Client: The target is single-stranded DNA-binding protein from Borreliella burgdorferi.

Target sequence: MADINSLVLSGRLTRDSELSYTESGMAVLRFSIANNRRMKKNDEWIDYPQYFDCVIFSKRAESLNDYLKKGKQVVVSGSLKYESWQDRNTGDKRSKVNIFVDNLQMFSSGSNTIQMQDSDVNSLTNHKKEDVVKDIDIVDDKFSEDIPF

Starting minibinder sequence: GEEYEEGYEEYMRESSEIYSMLDEIKALAKKFLKTKDEKILEKIKELLRELKEKFPRAVPPYIIIKKDGSIYLFDRDGRIYPLKKPKQ

Predicted starting complex, target first:
Amino acid sequence: MADINSLVLSGRLTRDSELSYTESGMAVLRFSIANNRRMKKNDEWIDYPQYFDCVIFSKRAESLNDYLKKGKQVVVSGSLKYESWQDRNTGDKRSKVNIFVDNLQMFSSGSNTIQMQDSDVNSLTNHKKEDVVKDIDIVDDKFSEDIPF
Amino acid sequence: GEEYEEGYEEYMRESSEIYSMLDEIKALAKKFLKTKDEKILEKIKELLRELKEKFPRAVPPYIIIKKDGSIYLFDRDGRIYPLKKPKQ
Repeated sequence: MADINSLVLSGRLTRDSELSYTESGMAVLRFSIANNRRMKKNDEWIDYPQYFDCVIFSKRAESLNDYLKKGKQVVVSGSLKYESWQDRNTGDKRSKVNIFVDNLQMFSSGSNTIQMQDSDVNSLTNHKKEDVVKDIDIVDDKFSEDIPF
Repeated sequence: GEEYEEGYEEYMRESSEIYSMLDEIKALAKKFLKTKDEKILEKIKELLRELKEKFPRAVPPYIIIKKDGSIYLFDRDGRIYPLKKPKQ
């Protein structure tokens, strides 16, 4: 009767997880994992990364937020969740598929192999949680002026 | 439980509305990149403010403006869209 909807994926977090709450106070943890595949193209084996957005709810969301940092290696199991809405401009239906995580295992923290200045941007964006609207003014002198991003 | 089911439904309602507003912000961002019209950037900021007022406990899209003048839009799913290059 009910159709099957179950998956298991491994990967590494692409950025630090983000904790938020619904209006009623349910905790929601959002993150993305990079799942790297190998593909043969023109007789060469290349890396073919894929990116999957994940959501964890409720009590685990708060506790996991402290551990799910950029580069963390995880295995997730759960289900695919279809989400749809209407485009405010065109009225067209839009959709997205997320992984609703039931279980997660963390493995080695993994050294961050990404040495682009994304991590510098993230550290410099700590003020982002303070003012988004109309504060286009220059944020204080905490920033290094040689950020390559 | 009951709390669990209501929480999911609330999340999905909020999420749908946030994505709908994000669609408009992204459309304006595309237009801004083509035209460089600063009035469009101001509209983006106003929509981001509206989003934060409506869902203050959510983590909505936002922009970051660096001291070198560069501007980046961070969407809800962690994607980054450069809107303005740094000044020379």

Consultant: All structures and binding outcomes here are computed predictions, with no laboratory measurement behind them.

Client: With the starting binder as the baseline, what do S15->Y, K66->M and I80->L do?

Consultant: This variant is expected to be a far weaker binder. Binder S15, in the first helix, hydrogen-bonds to target E83, while K66 and I80 have no consistent partner. A bulky tyrosine may not fit the serine's space, but the variant cannot be placed reliably on the target, and no single substitution can be blamed.

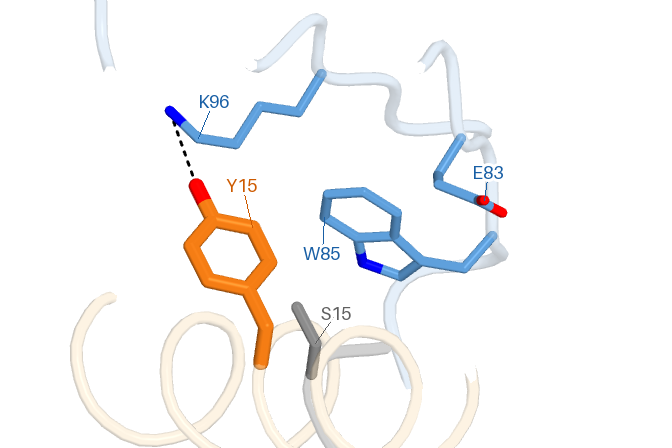
Binder S15->Y near target E83, W85 and K96, with the old side chain gray, the new one orange and target residues blue. The close-ups each come from a single predicted structure, whose polar contacts are dashed; the text follows the consensus of the predictions, so the two can differ.

Client: What about P60->R?

Consultant: It is predicted to strengthen binding, and becomes the baseline. The loop proline makes no lasting contact, and arginine only grazes target K134 and D135. The binder shifts, bringing its V59 against target R30, so the benefit may come from a repositioned loop.

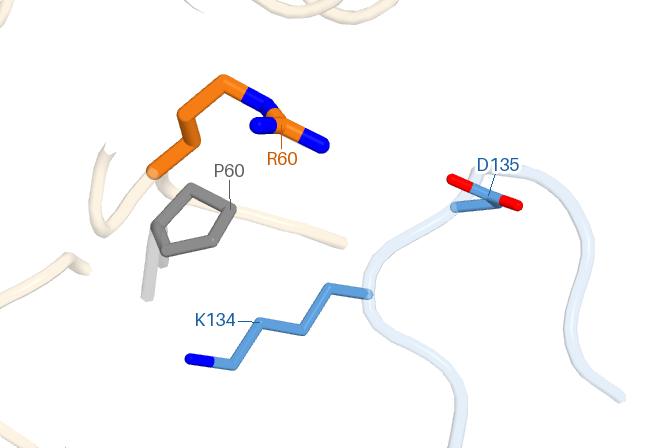
Binder P60->R with target K134 and D135.

Client: How do I64->K and K66->L fare?

Consultant: They are predicted to leave binding about the same, so the baseline stays. Both strand positions go from no regular contact to engaging the target's tail: K64 forms a salt bridge with target D137, and L66 rests against target V139, D140 and D141. Extra contacts there bring no evident gain.

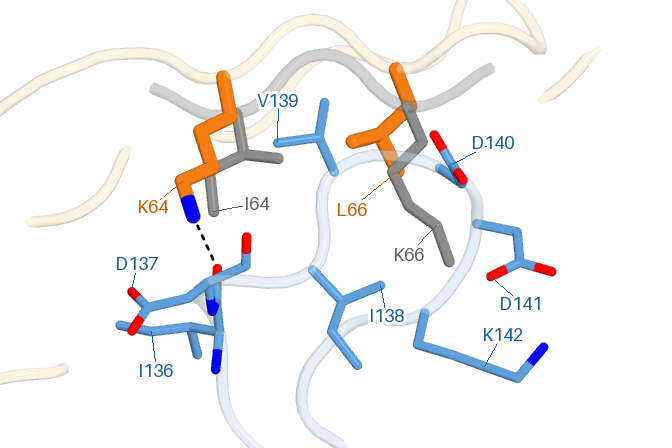
Binder I64->K and K66->L with target I136 through K142.

Client: And L33->R with I65->T?

Consultant: The pair is predicted to stabilize the complex slightly, and is carried forward. Binder position 33, in the first helix, loses its packing against target F149, and strand position 65 loses a faint touch on target I138. Those losses don't explain the gain, though the binder also shifts and its R60 settles against target E18.

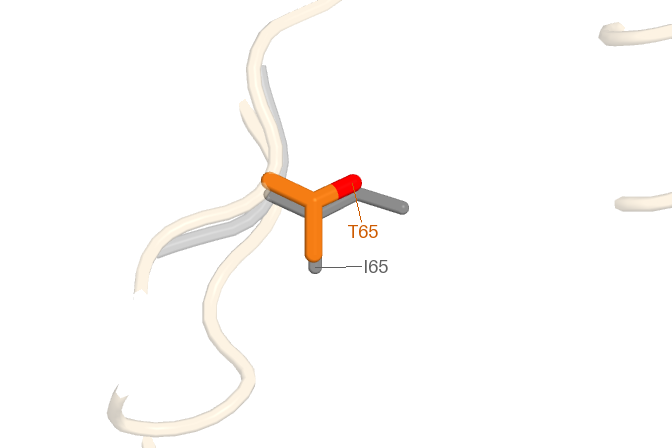
Binder I65->T, with the old binder laid onto the new pose and no target residue close enough to draw.

Client: What happens with Y11->M, M21->Y and V59->D?

Consultant: They are predicted to weaken binding. In the first helix, methionine keeps Y11's contacts with target V28, F57 and F100, but loses target T22 and the hydrogen bond to target R30. Binder position 21 still meets target R88. In the loop, D59 gains salt bridges to target R30 and K129 but sits near the like-charged target E18. Either that repulsion or the missing tyrosine could be responsible.

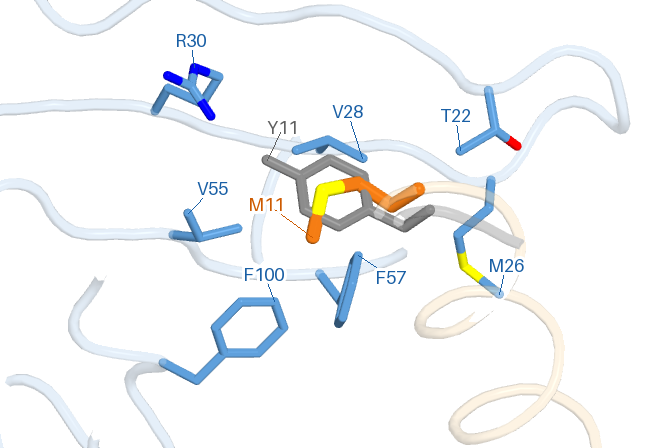
Binder Y11->M with target T22, V28, R30, F57 and F100.

Client: What of Y11->H, E14->K and R57->I?

Consultant: Together they are predicted to destabilize the complex severely. In the baseline, binder Y11 covers a largely hydrophobic patch, E14 hydrogen-bonds to the backbone of target E23, and loop residue R57 pairs backbone to backbone with target Y21. No dependable bound arrangement emerges for the variant, so the cost cannot be divided among them.

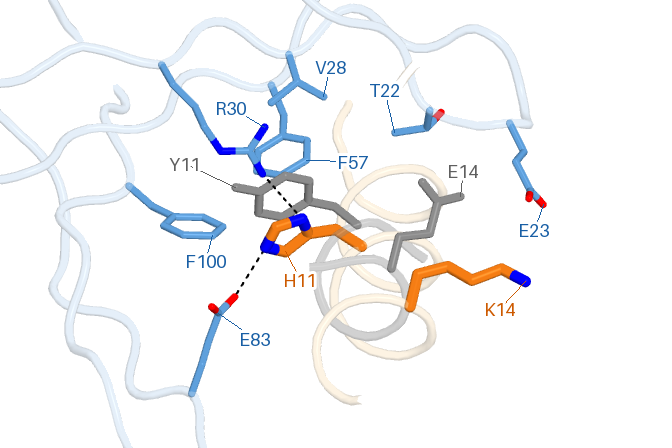
Binder Y11->H and E14->K with target T22, E23, V28, R30 and F57.

Client: How about F55->Y and I64->R?

Consultant: They are predicted to be harmless but no help, and are not kept. The new loop tyrosine brushes target E23, where phenylalanine had no regular partner. Arginine turns a marginal contact with target I136 into packing, again on the tail.

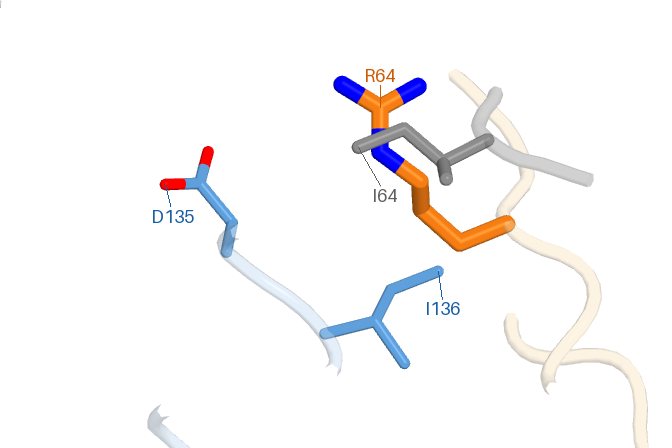
Binder I64->R with target D135 and I136.

Client: What comes of S16->R, Y19->M and Y81->F?

Consultant: Binding is predicted to weaken greatly, with the binder docking differently. In the first helix, S16 hydrogen-bonds to target E83 and S84, whereas arginine just leans on target W85. Methionine retains Y19's packing on target W85 and K96, but loses target E83 and the hydrogen bond to target R30. Binder F81 spreads from target F149 onto I147 and P148. The lost helix hydrogen bonds are a plausible cause.

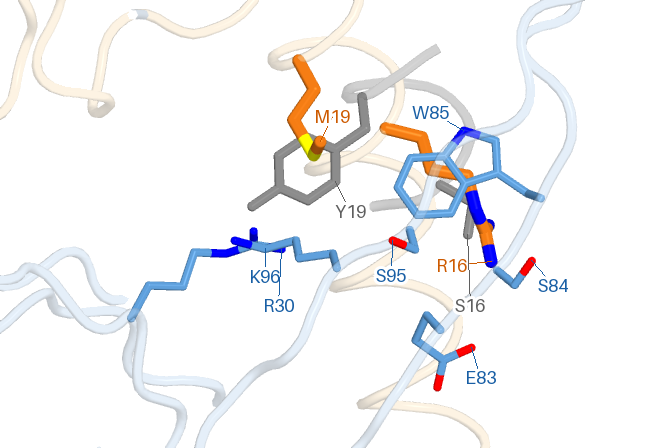
Binder S16->R and Y19->M with target R30, E83, S84, W85 and K96.

Client: And Y19->Q with E24->T?

Consultant: This variant is expected to be a much weaker binder. Of Y19's target partners, glutamine keeps only W85. Further along the helix, position 24 trades a salt bridge with target R88 for a hydrogen bond to target N89. Both variants lacking Y19 fare badly, suggesting that its ring and hydroxyl matter, though neither changes it alone.

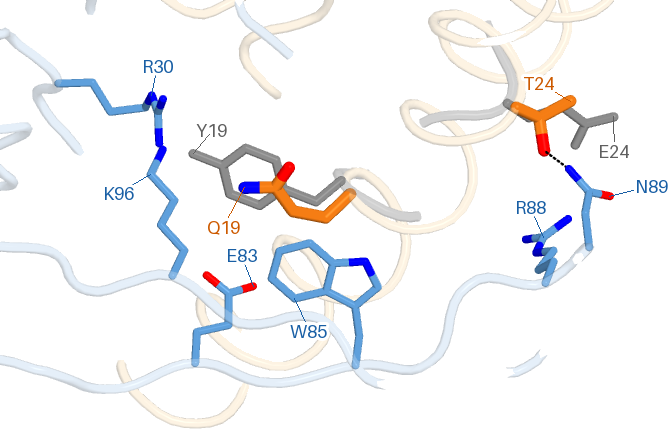
Binder Y19->Q and E24->T with target R30, E83, W85, R88, N89 and K96.

Client: What do Y8->R, V59->K and I64->R give?

Consultant: They are predicted to strengthen binding, and all enter the baseline. In the first helix, R8 keeps the tyrosine's contact with target F57 and adds target F100. Binder K59 lies along target E18 and S20 as valine does, and also hydrogen-bonds to the backbone of target L19. Its positive charge may suit the acidic E18. Binder position 64 merely swaps a light touch on target I136 for one on V132. Positions 8 and 59 seem the likelier contributors, but neither is isolated.

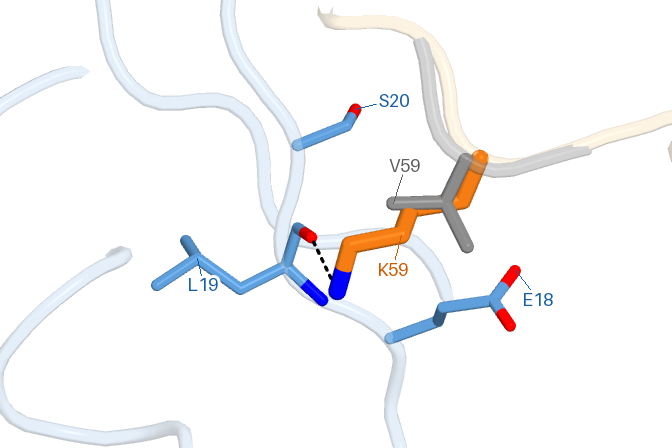
Binder V59->K with target E18, L19 and S20.

Client: What does E24->L do alone?

Consultant: It is predicted to be harmless, without a gain, so the baseline holds. The salt bridge to target R88 disappears and leucine scarcely reaches target N89. That bridge appears dispensable, which points further toward Y19->Q as the trouble in the earlier pair.

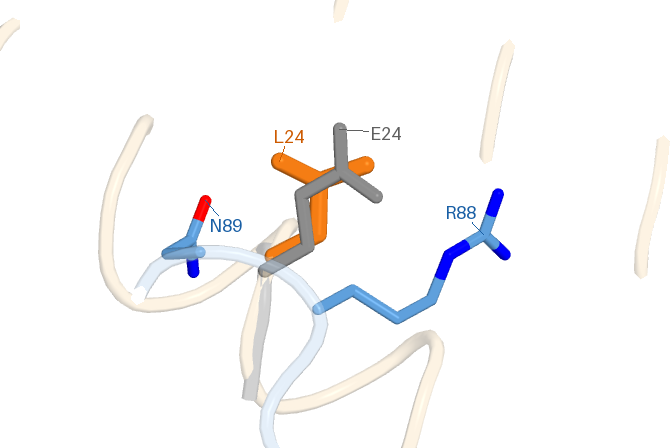
Binder E24->L with target R88 and N89.

Client: How do Y11->S, K66->R and P82->H turn out?

Consultant: They are predicted to be very harmful. Binder Y11 contacts target T22, V28, V55, F57 and F100 and hydrogen-bonds to target R30, while the small serine retains only F57. On the binder's strands, position 66 moves from target V133 to D137 and V139, and H82 newly skims the tail. Uncovering the hydrophobic patch is the likeliest cause.

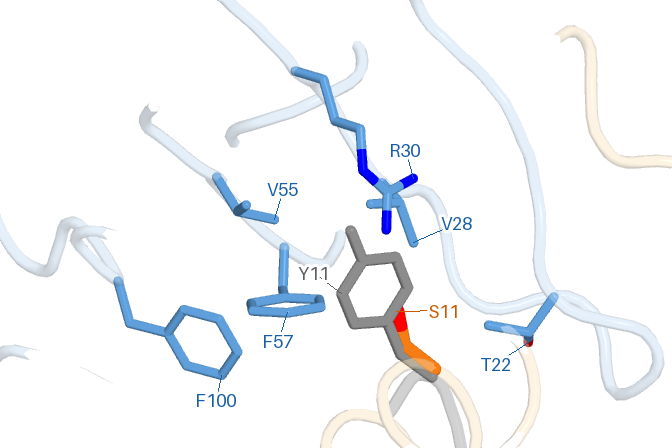
Binder Y11->S with target T22, V28, R30, V55, F57 and F100.

Client: And D23->L?

Consultant: The variant is expected to bind about as well as the baseline, which stays. This helix aspartate hydrogen-bonds to target W85 and pairs with target R94, but lies near the negative target D87. Leucine packs against D87 and R94 instead, so relief from repulsion may offset the lost polar contacts.

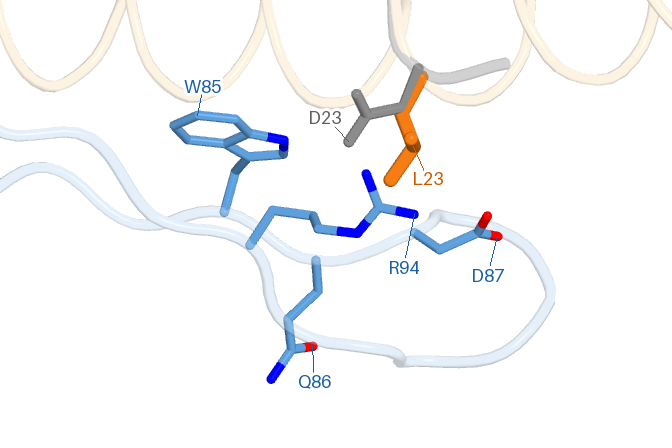
Binder D23->L with target W85, Q86, D87 and R94.

Client: What about R8->M, K26->W and Y72->F?

Consultant: They are predicted to neither stabilize nor destabilize the complex appreciably, and none is kept. Methionine lies against target F57 and F100 just as arginine does, hinting that position 8 needs no charge. Helix position 26 loses a glancing contact with target P148, while strand position 72 gains target F143, I147 and F149.

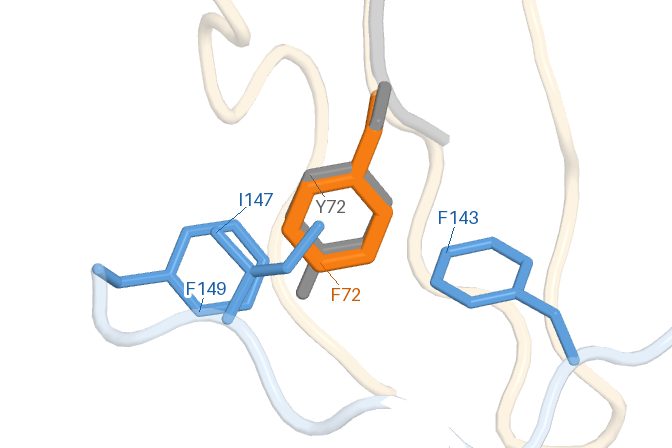
Binder Y72->F with target F143, I147 and F149, the old binder laid onto the new pose.

Client: What is the effect of R64->W?

Consultant: Predicted binding is essentially unchanged, and R64 stays. Tryptophan rests on target D131 and I136, where arginine hardly reaches target V132. Meanwhile the binder shifts, and its R57 loses the backbone pairing with target Y21.

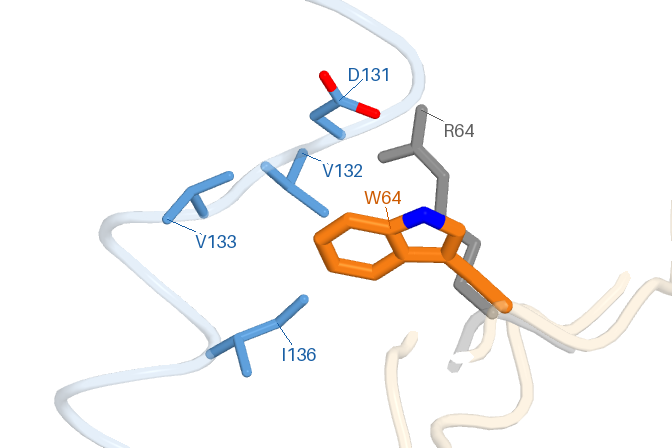
Binder R64->W with target D131, V132, V133 and I136.

Client: How does R8->F fare?

Consultant: It is predicted to destabilize the complex. Phenylalanine keeps target F100 but exchanges target F57 for K81. Neighbors on the helix lose packing too: binder Y4 with target F57, binder Y11 with target V55, and binder M12 with target F100. A rigid ring may fit here less easily than a flexible chain.

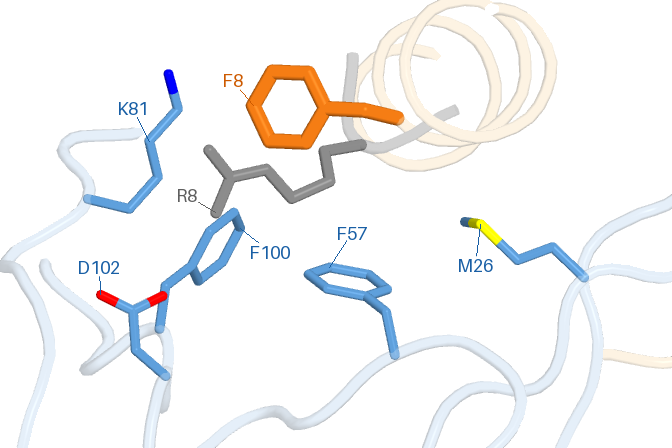
Binder R8->F with target F57, K81 and F100.

Client: And R8->Y, K30->R and R76->Y?

Consultant: This variant is expected to be a weaker binder. Y8 touches target M26 and F57 but gives up target F100. The new helix arginine at binder position 30 picks up target F149. In the loop, Y76 still lies against target R30 but loses the backbone hydrogen bond to it. The result fits a ring being unfavorable at position 8, though the other substitutions may contribute.

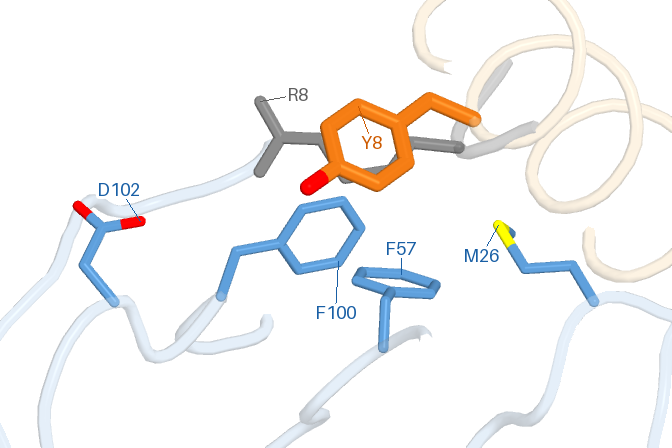
Binder R8->Y with target M26, F57, F100 and D102.

Client: What does D77->E do?

Consultant: It is predicted to be harmless, with no advantage over the baseline. The longer acid in this loop preserves the salt bridges to target R30 and K96, remains near the negative target D53, and adds a backbone hydrogen bond to target R15. The chemistry changes little.

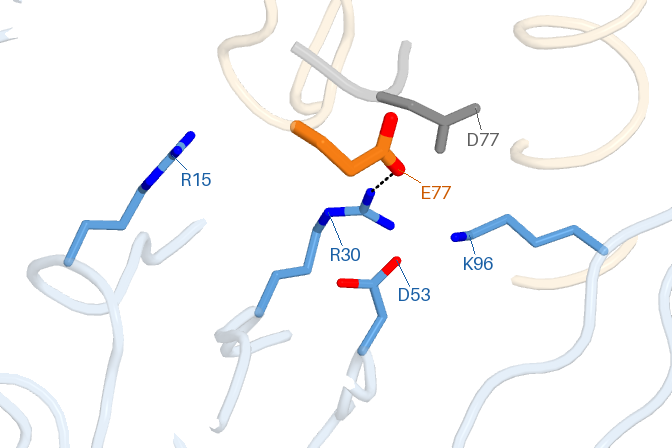
Binder D77->E with target R15, R30, D53 and K96.

Client: And D77->W?

Consultant: It is expected to be about an equal binder, so D77 stays. Tryptophan gives up both salt bridges and instead lies across target R30, D53, C54, V55, K96 and N98, while binder Y11 loses its hydrogen bond to target R30. Broad packing may compensate, so a negative charge seems optional here.

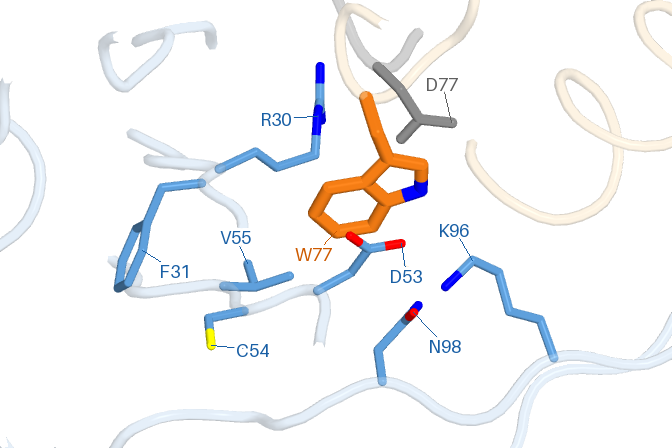
Binder D77->W with target R30, D53, C54, V55, K96 and N98.

Client: Which design comes out best overall?

Consultant: The one carrying Y8->R, L33->R, V59->K, P60->R, I64->R and I65->T. It is expected to be a far stronger binder than the start, and its interface is modelled with confidence.

Final sequence: GEEYEEGREEYMRESSEIYSMLDEIKALAKKFRKTKDEKILEKIKELLRELKEKFPRAKRPYIRTKKDGSIYLFDRDGRIYPLKKPKQ

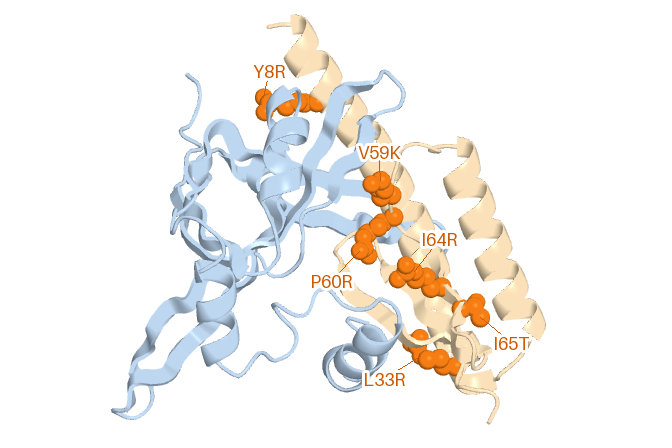
The final complex, with the target pale blue, the binder pale orange and side chains that differ from the start as orange spheres.

Client: So what does this target want from a binder?

Consultant: The predictions favor a helix laid across the target's strands, with tyrosines at binder positions 11 and 19. Y11 covers target V28, V55, F57 and F100, Y19 meets target E83, W85 and K96, and both hydrogen-bond to target R30. Small polar residues appear to suit binder positions 15 and 16, beside target E83. Every variant replacing one of these four is predicted to weaken binding, though always alongside other substitutions.

The predictions also favor a long, flexible side chain at binder position 8, arginine over proline at 60, and probably lysine at 59, with the latter two near target E18. Binder positions 23, 24 and 77 each tolerate losing their charge, and added contacts with the target's tail bring no consistent gain. They argue against an aromatic ring at position 8 and, less directly, against bulk at 15 or 16, an acid at 59, or giving up either central tyrosine.